Student: The target is a RimI-like enzyme from Kineosporiaceae, a relative of the ribosomal protein S18 acetylases. Its site combines a helix with neighbouring strands and loops, and the binder is a nanobody.

Target sequence: MSVLRPAVPDDAPALAAVHVAGWRAGYRGLVRDDYLDALDPSAREARWRTTASGPDGVLVVEEDGALVALCAFGPCRDDDLPDEAGEVRSLYVLPEHWGTGVGGRLLAAATAELLAVGADEPPVLWALTGNTRARRFYERRGWHPDGTTRVVERAELDGVPAVTFPEVRHRLTAAGAQE

Starting nanobody: EVQLVESGGGLVQPGGSLRLSCAASGFSFSENNFIHWVRRAPGKGEELVARISTFFKRTYYADSVKGRFTISADISKNTAYLQMNSLRVEDTAVYYCARSVTPSLNVNDLSYIDHWGQGTLVTVSS

How should I read the results?

Tutor: Every structure and outcome here reflects a model's prediction of the interface, with no measurement behind it. Each design is compared with the baseline, the best so far. Residues are numbered sequentially along each chain, without an antibody scheme.

Student: First comes F56H in CDR2. The binder's F56 sits among target P6, G57, L59, F73 and E113. What happens?

Tutor: Predicted binding is much weaker, and the nanobody cannot be placed reliably. The surroundings are largely nonpolar, so a smaller, more polar ring probably suits them poorly. F56 stays.

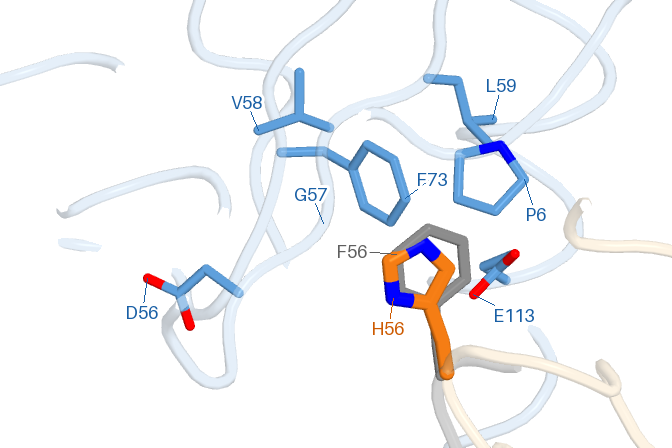
F56H beside target P6, G57, L59, F73 and E113, with the old side chain gray, the new one orange and target residues blue. Dashes in these pictures mark polar contacts in a single prediction; the text follows the consensus of the predictions, so the two can differ.

Student: What about S53K? This CDR2 serine hydrogen-bonds to target E113.

Tutor: The design is far inferior by the score, with no trustworthy binding mode. Lysine might seem a natural partner for glutamate, but it is probably too long for the space serine occupies.

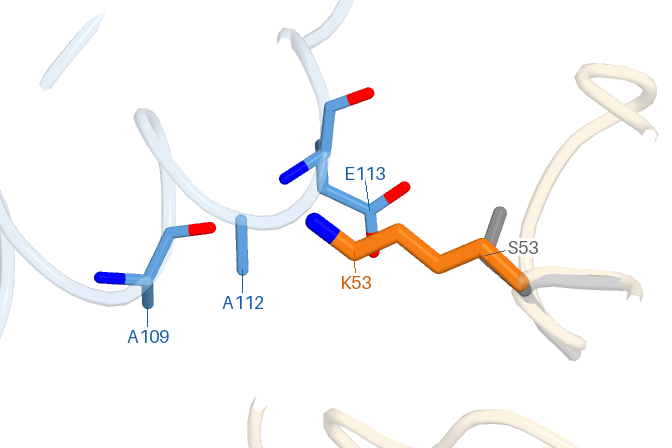
S53K laid onto the earlier pose, near target A109, A112 and E113.

Student: V107L changes a CDR3 valine that has no consistent contact with the target. Does it matter?

Tutor: Predicted binding is stronger, and this becomes the baseline. L107 rests against target G118. Glycine leaves its backbone accessible to a neighbouring side chain, and that added packing may explain the gain.

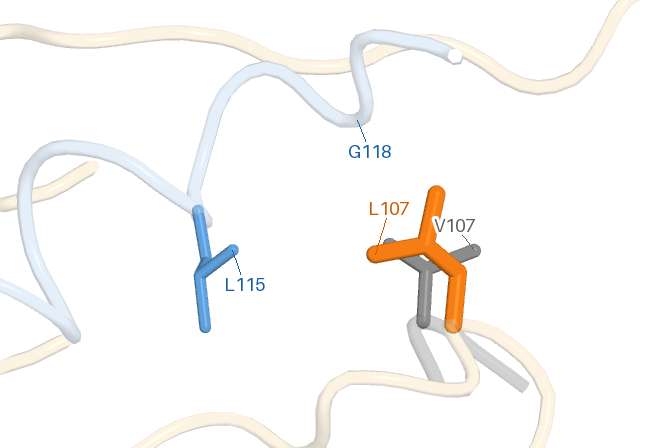
V107L near target L115 and G118.

Student: S104, also in CDR3, makes no lasting contact either. How does S104G fare?

Tutor: It is inferior by the score and is dropped. G104 finds no partner, while binder P103 gains target A116 and binder F34 loses target A112. The loop may shift, but these contacts do not clearly explain the result.

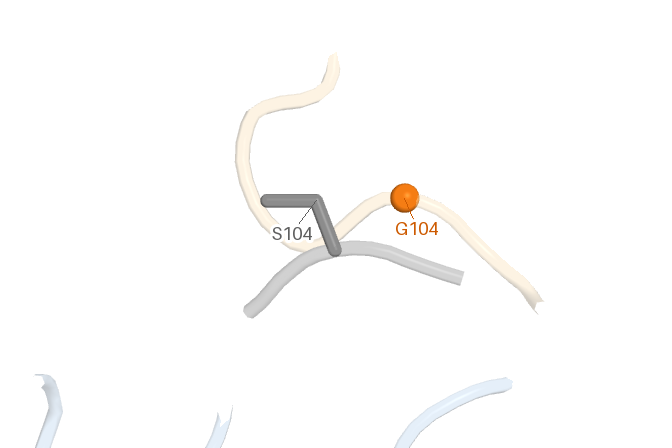
S104G, with no target residue close enough to be drawn.

Student: L105 in CDR3 lies against target L115 and A177. What does L105I do?

Tutor: It weakens predicted binding, so leucine stays. I105 holds neither contact. Isoleucine is just as large and hydrophobic but branches closer to the backbone, which suggests that shape matters here.

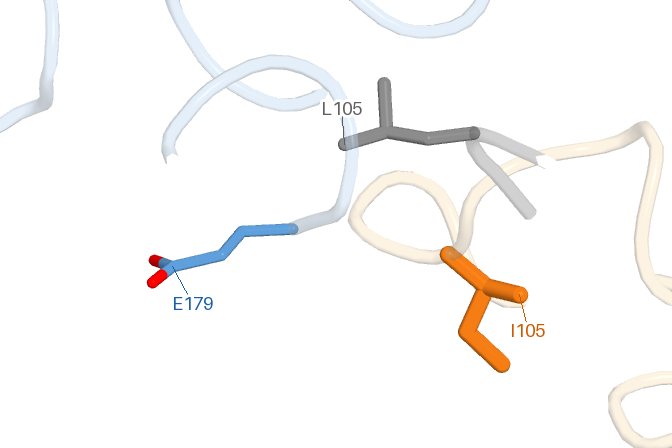
L105I, with the old binder laid onto the new pose and target E179 drawn.

Student: Next is F55P+T102V+N106I. Binder F55 touches target P6, T102 grazes target A112, and N106 leans on target Q178.

Tutor: This design is far inferior by the score, and no reliable complex emerges. Proline removes an aromatic ring and constrains the CDR2 backbone, which could be disruptive, but the effects of the three mutations cannot be separated.

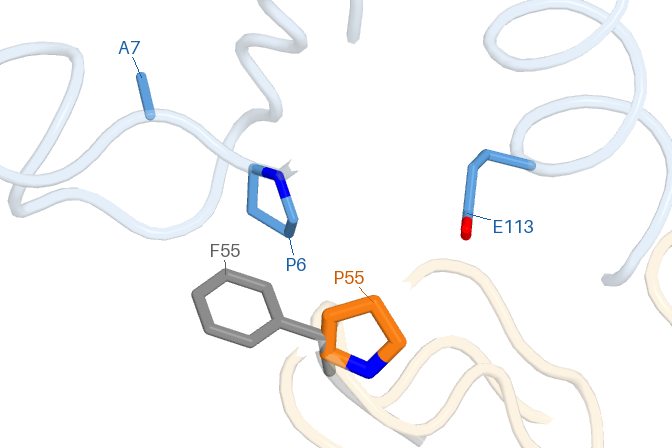
F55P near target P6, A7 and E113.

Student: And R58L+T59L+L105T? Binder R58 lies along target F73, E113 and V117, T59 brushes target A116 and V117, and L105 meets target L115 and A177.

Tutor: Predicted binding is much weaker, and the placement is uncertain. Losing a positive charge near target E113 could hurt, as could shortening the hydrophobic side chain at binder position 105. No single mutation can take the blame.

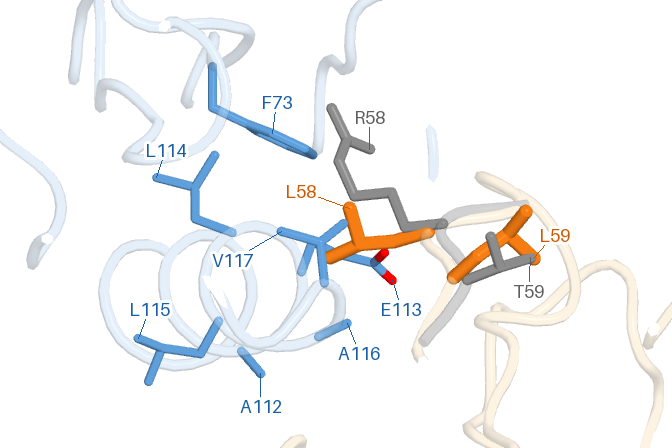
R58L+T59L laid onto the earlier pose, near target F73, E113, A116 and V117.

Student: What if the leucine touching target L115 and A177 changes alone, through L105M?

Tutor: The result is inferior by the score. M105 keeps target L115 and trades A177 for L172, while binder P103 picks up target A108. Methionine does reach the surface, but its flexible chain may fit less snugly than leucine, which stays.

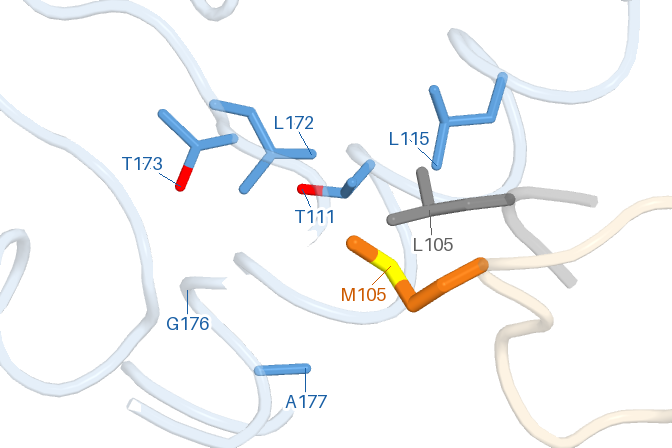
L105M among target L115, L172, T173 and A177.

Student: N106S alters the CDR3 asparagine resting on target Q178. What follows?

Tutor: Weaker predicted binding, so N106 remains. Serine makes no persistent contact, probably because it is too short to reach this part of the target's tail.

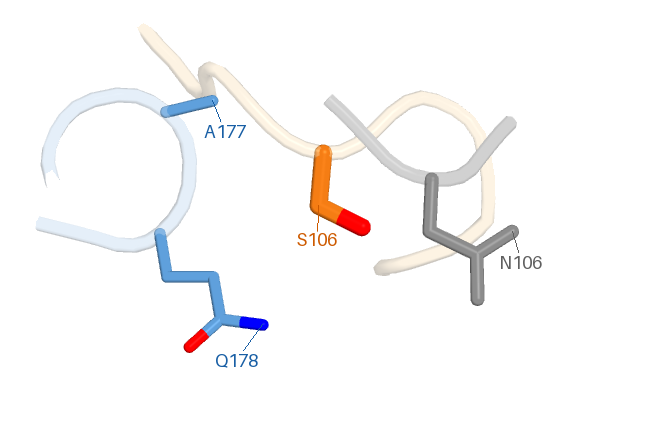
N106S beside target A177 and Q178.

Student: Then F56W+T59L. Binder F56 occupies the patch around target P6, L59 and F73, while binder T59 only skims target A116 and V117.

Tutor: By the score it is far inferior, with no dependable pose. Tryptophan may be too bulky for that patch, which together with F56H suggests a close fit for phenylalanine. However, T59L could also be responsible.

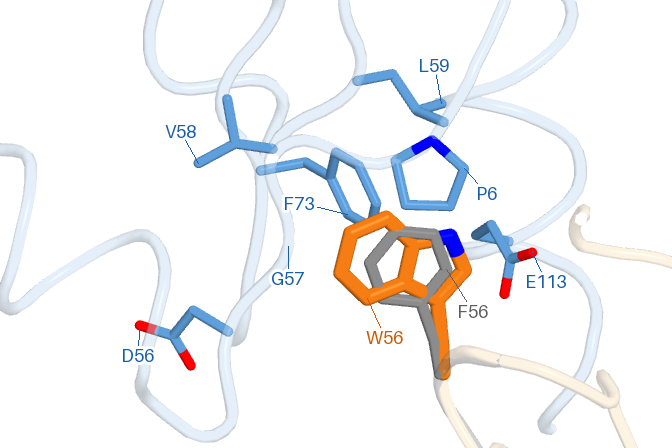
F56W laid onto the earlier pose, among target P6, G57, L59, F73 and E113.

Student: N32Q is in CDR1, where the asparagine makes only glancing contact with target L4, A109 and E113. What changes?

Tutor: Predicted binding is much stronger, and N32Q joins V107L in the baseline. Q32 lies against target A109 and hydrogen-bonds to its backbone and to E113. One extra methylene probably brings the same amide group within reach of both. Binder F55 also gains target L4 and L59, and binder P103 gains target L115.

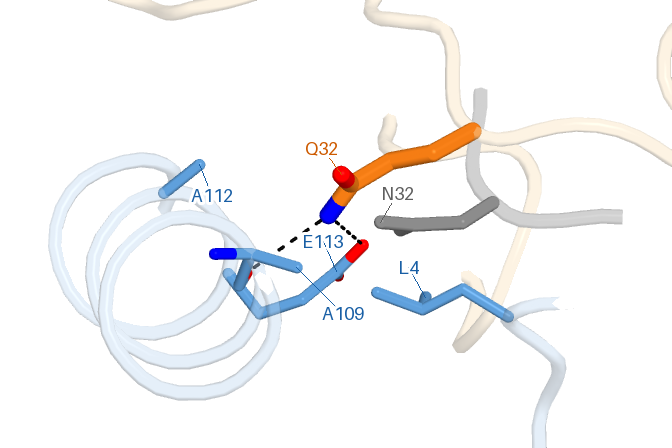
N32Q near target L4, A109, A112 and E113.

Student: In this baseline, binder R58 rests on target F73 and E113. How about R58H?

Tutor: That is inferior by the score, so arginine stays. H58 hydrogen-bonds to the backbone of target P55 but gives up the earlier packing. Shorter and mostly neutral, histidine probably suits this aromatic and acidic surface less well.

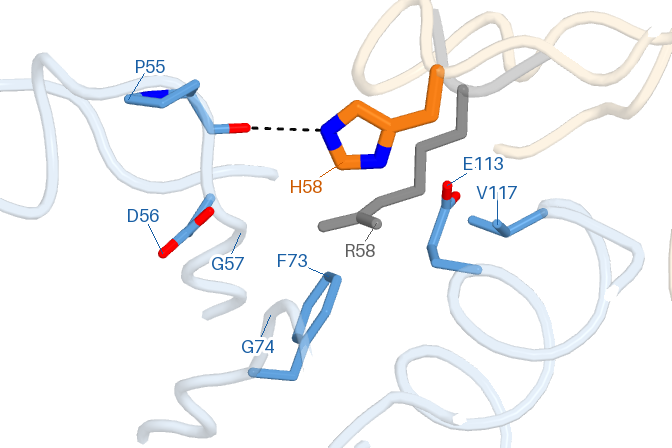
R58H near target P55, D56, F73 and E113.

Student: P103L+S104G changes adjacent CDR3 residues. P103 touches target A112, L115 and A116, while S104 has no regular partner.

Tutor: The pair gives stronger predicted binding, and both are carried forward. L103 sits on target A112 and A116, and G104 grazes target L115. Binder Q32 adds packing against target E113, while binder R58 forms a salt bridge to it and a hydrogen bond to the target's D56 backbone. Binder F55 loses target L4 and L59. Leucine may suit the alanine-rich helix face. Since S104G alone was inferior earlier, P103L is the likelier contributor, though they may act together.

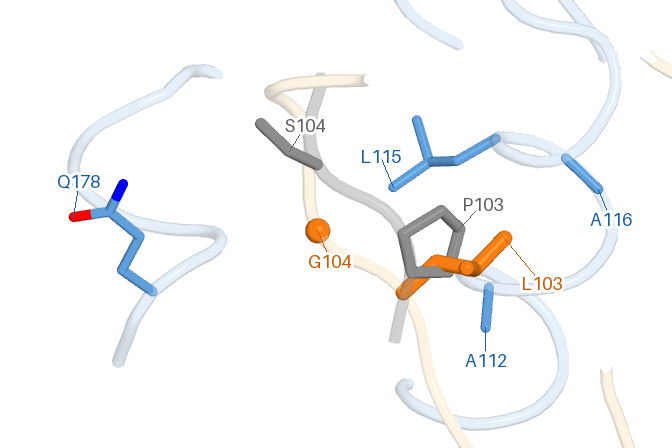
P103L+S104G near target A112, L115, A116 and Q178.

Student: What of K57L+L107V+N108E? Binder L107 touches target G118, whereas K57 and N108 make no stable contact.

Tutor: It is superior by the score and becomes the baseline. The restored V107 now reaches target G118, so leucine is not essential for that contact. L57 and E108 still lack partners. Binder R51 gains a hydrogen bond to the target's L115 backbone, and binder F55 gains target L4 and R5, but the contacts just added by Q32 and R58 disappear. These exchanges do not reveal which mutation helps.

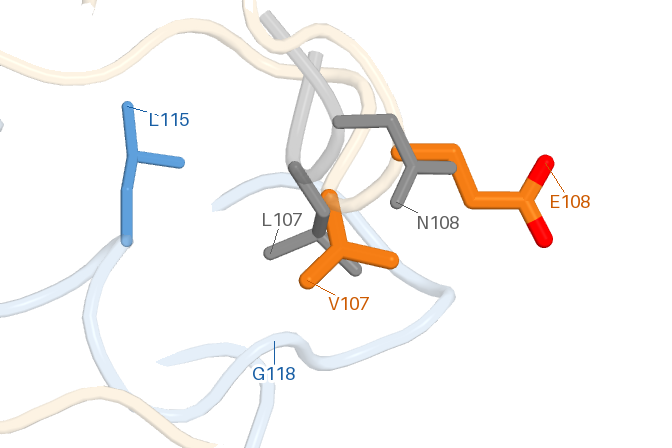
L107V+N108E near target L115 and G118.

Student: Consider Q32G+S53N+F55V. Binder Q32 hydrogen-bonds to target A109 and E113, S53 also bonds to E113, and F55 covers target L4, R5, P6 and L59.

Tutor: Predicted binding is far weaker, without a credible placement, so the baseline stands. Removing the glutamine side chain, enlarging the serine and losing the aromatic ring probably disturb both hydrogen bonding and packing, though each mutation's share is unknown.

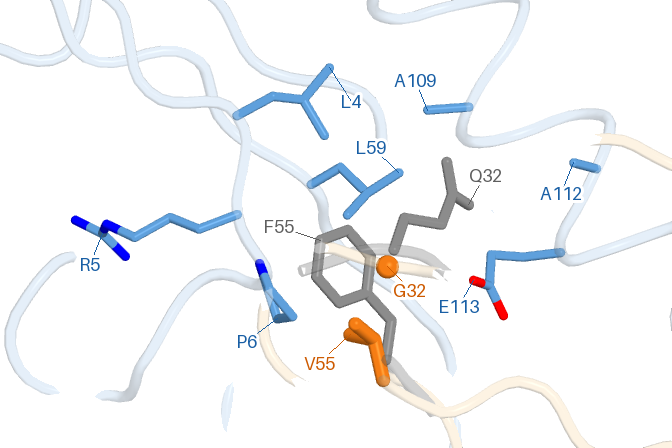
Q32G+F55V laid onto the earlier pose, near target L4, P6, L59, A109 and E113.

Student: G104S restores serine where the binder's glycine lightly brushes target L115 and A175. What is the effect?

Tutor: Predicted binding is essentially unchanged, and the baseline keeps G104. S104 still grazes target L115, and binder L105 gains packing there. Glycine therefore seems dispensable in this version of the loop.

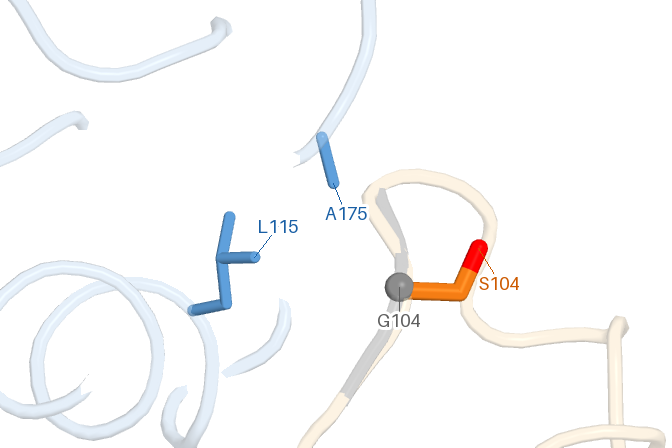
G104S beside target L115 and A175.

Student: Which design is best overall?

Tutor: The one carrying N32Q+K57L+P103L+S104G+N108E, with position 107 back at valine. Its interface is confidently modelled, and its predicted binding is much stronger than that of the starting nanobody.

Final sequence: EVQLVESGGGLVQPGGSLRLSCAASGFSFSEQNFIHWVRRAPGKGEELVARISTFFLRTYYADSVKGRFTISADISKNTAYLQMNSLRVEDTAVYYCARSVTLGLNVEDLSYIDHWGQGTLVTVSS

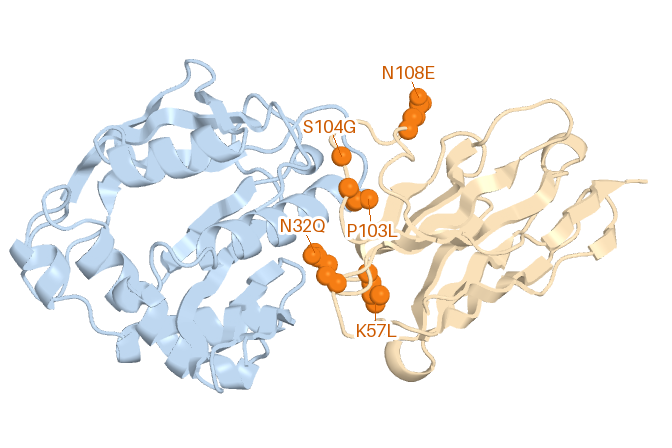
The final complex, with the target pale blue, the binder pale orange and side chains that differ from the start as orange spheres.

Student: So what does this target want from a binder?

Tutor: The predictions favor polar groups of suitable length around target E113: glutamine at binder position 32, which also bonds to the target's A109 backbone, a small serine at 53, and arginine at 58 lying across target F73 and E113. Binder R51 adds hydrogen bonds to the backbone of target L115 and A116.

Around these, they favor aromatic and hydrophobic packing. Binder F34 and L103 cover the helix near target A116, while F55 and F56 fill the patch around target P6 and L59. Binder L105 meets target P122 and L172 through A174, and binder Y60 and valine or leucine at 107 lie against target G118.

They disfavor lysine at binder position 53, histidine at 56 or 58, isoleucine or methionine at 105, and serine at 106. Every design that replaces S53, F55, F56 or R58, alone or in combination, has weaker predicted binding, so those CDR2 residues are best preserved.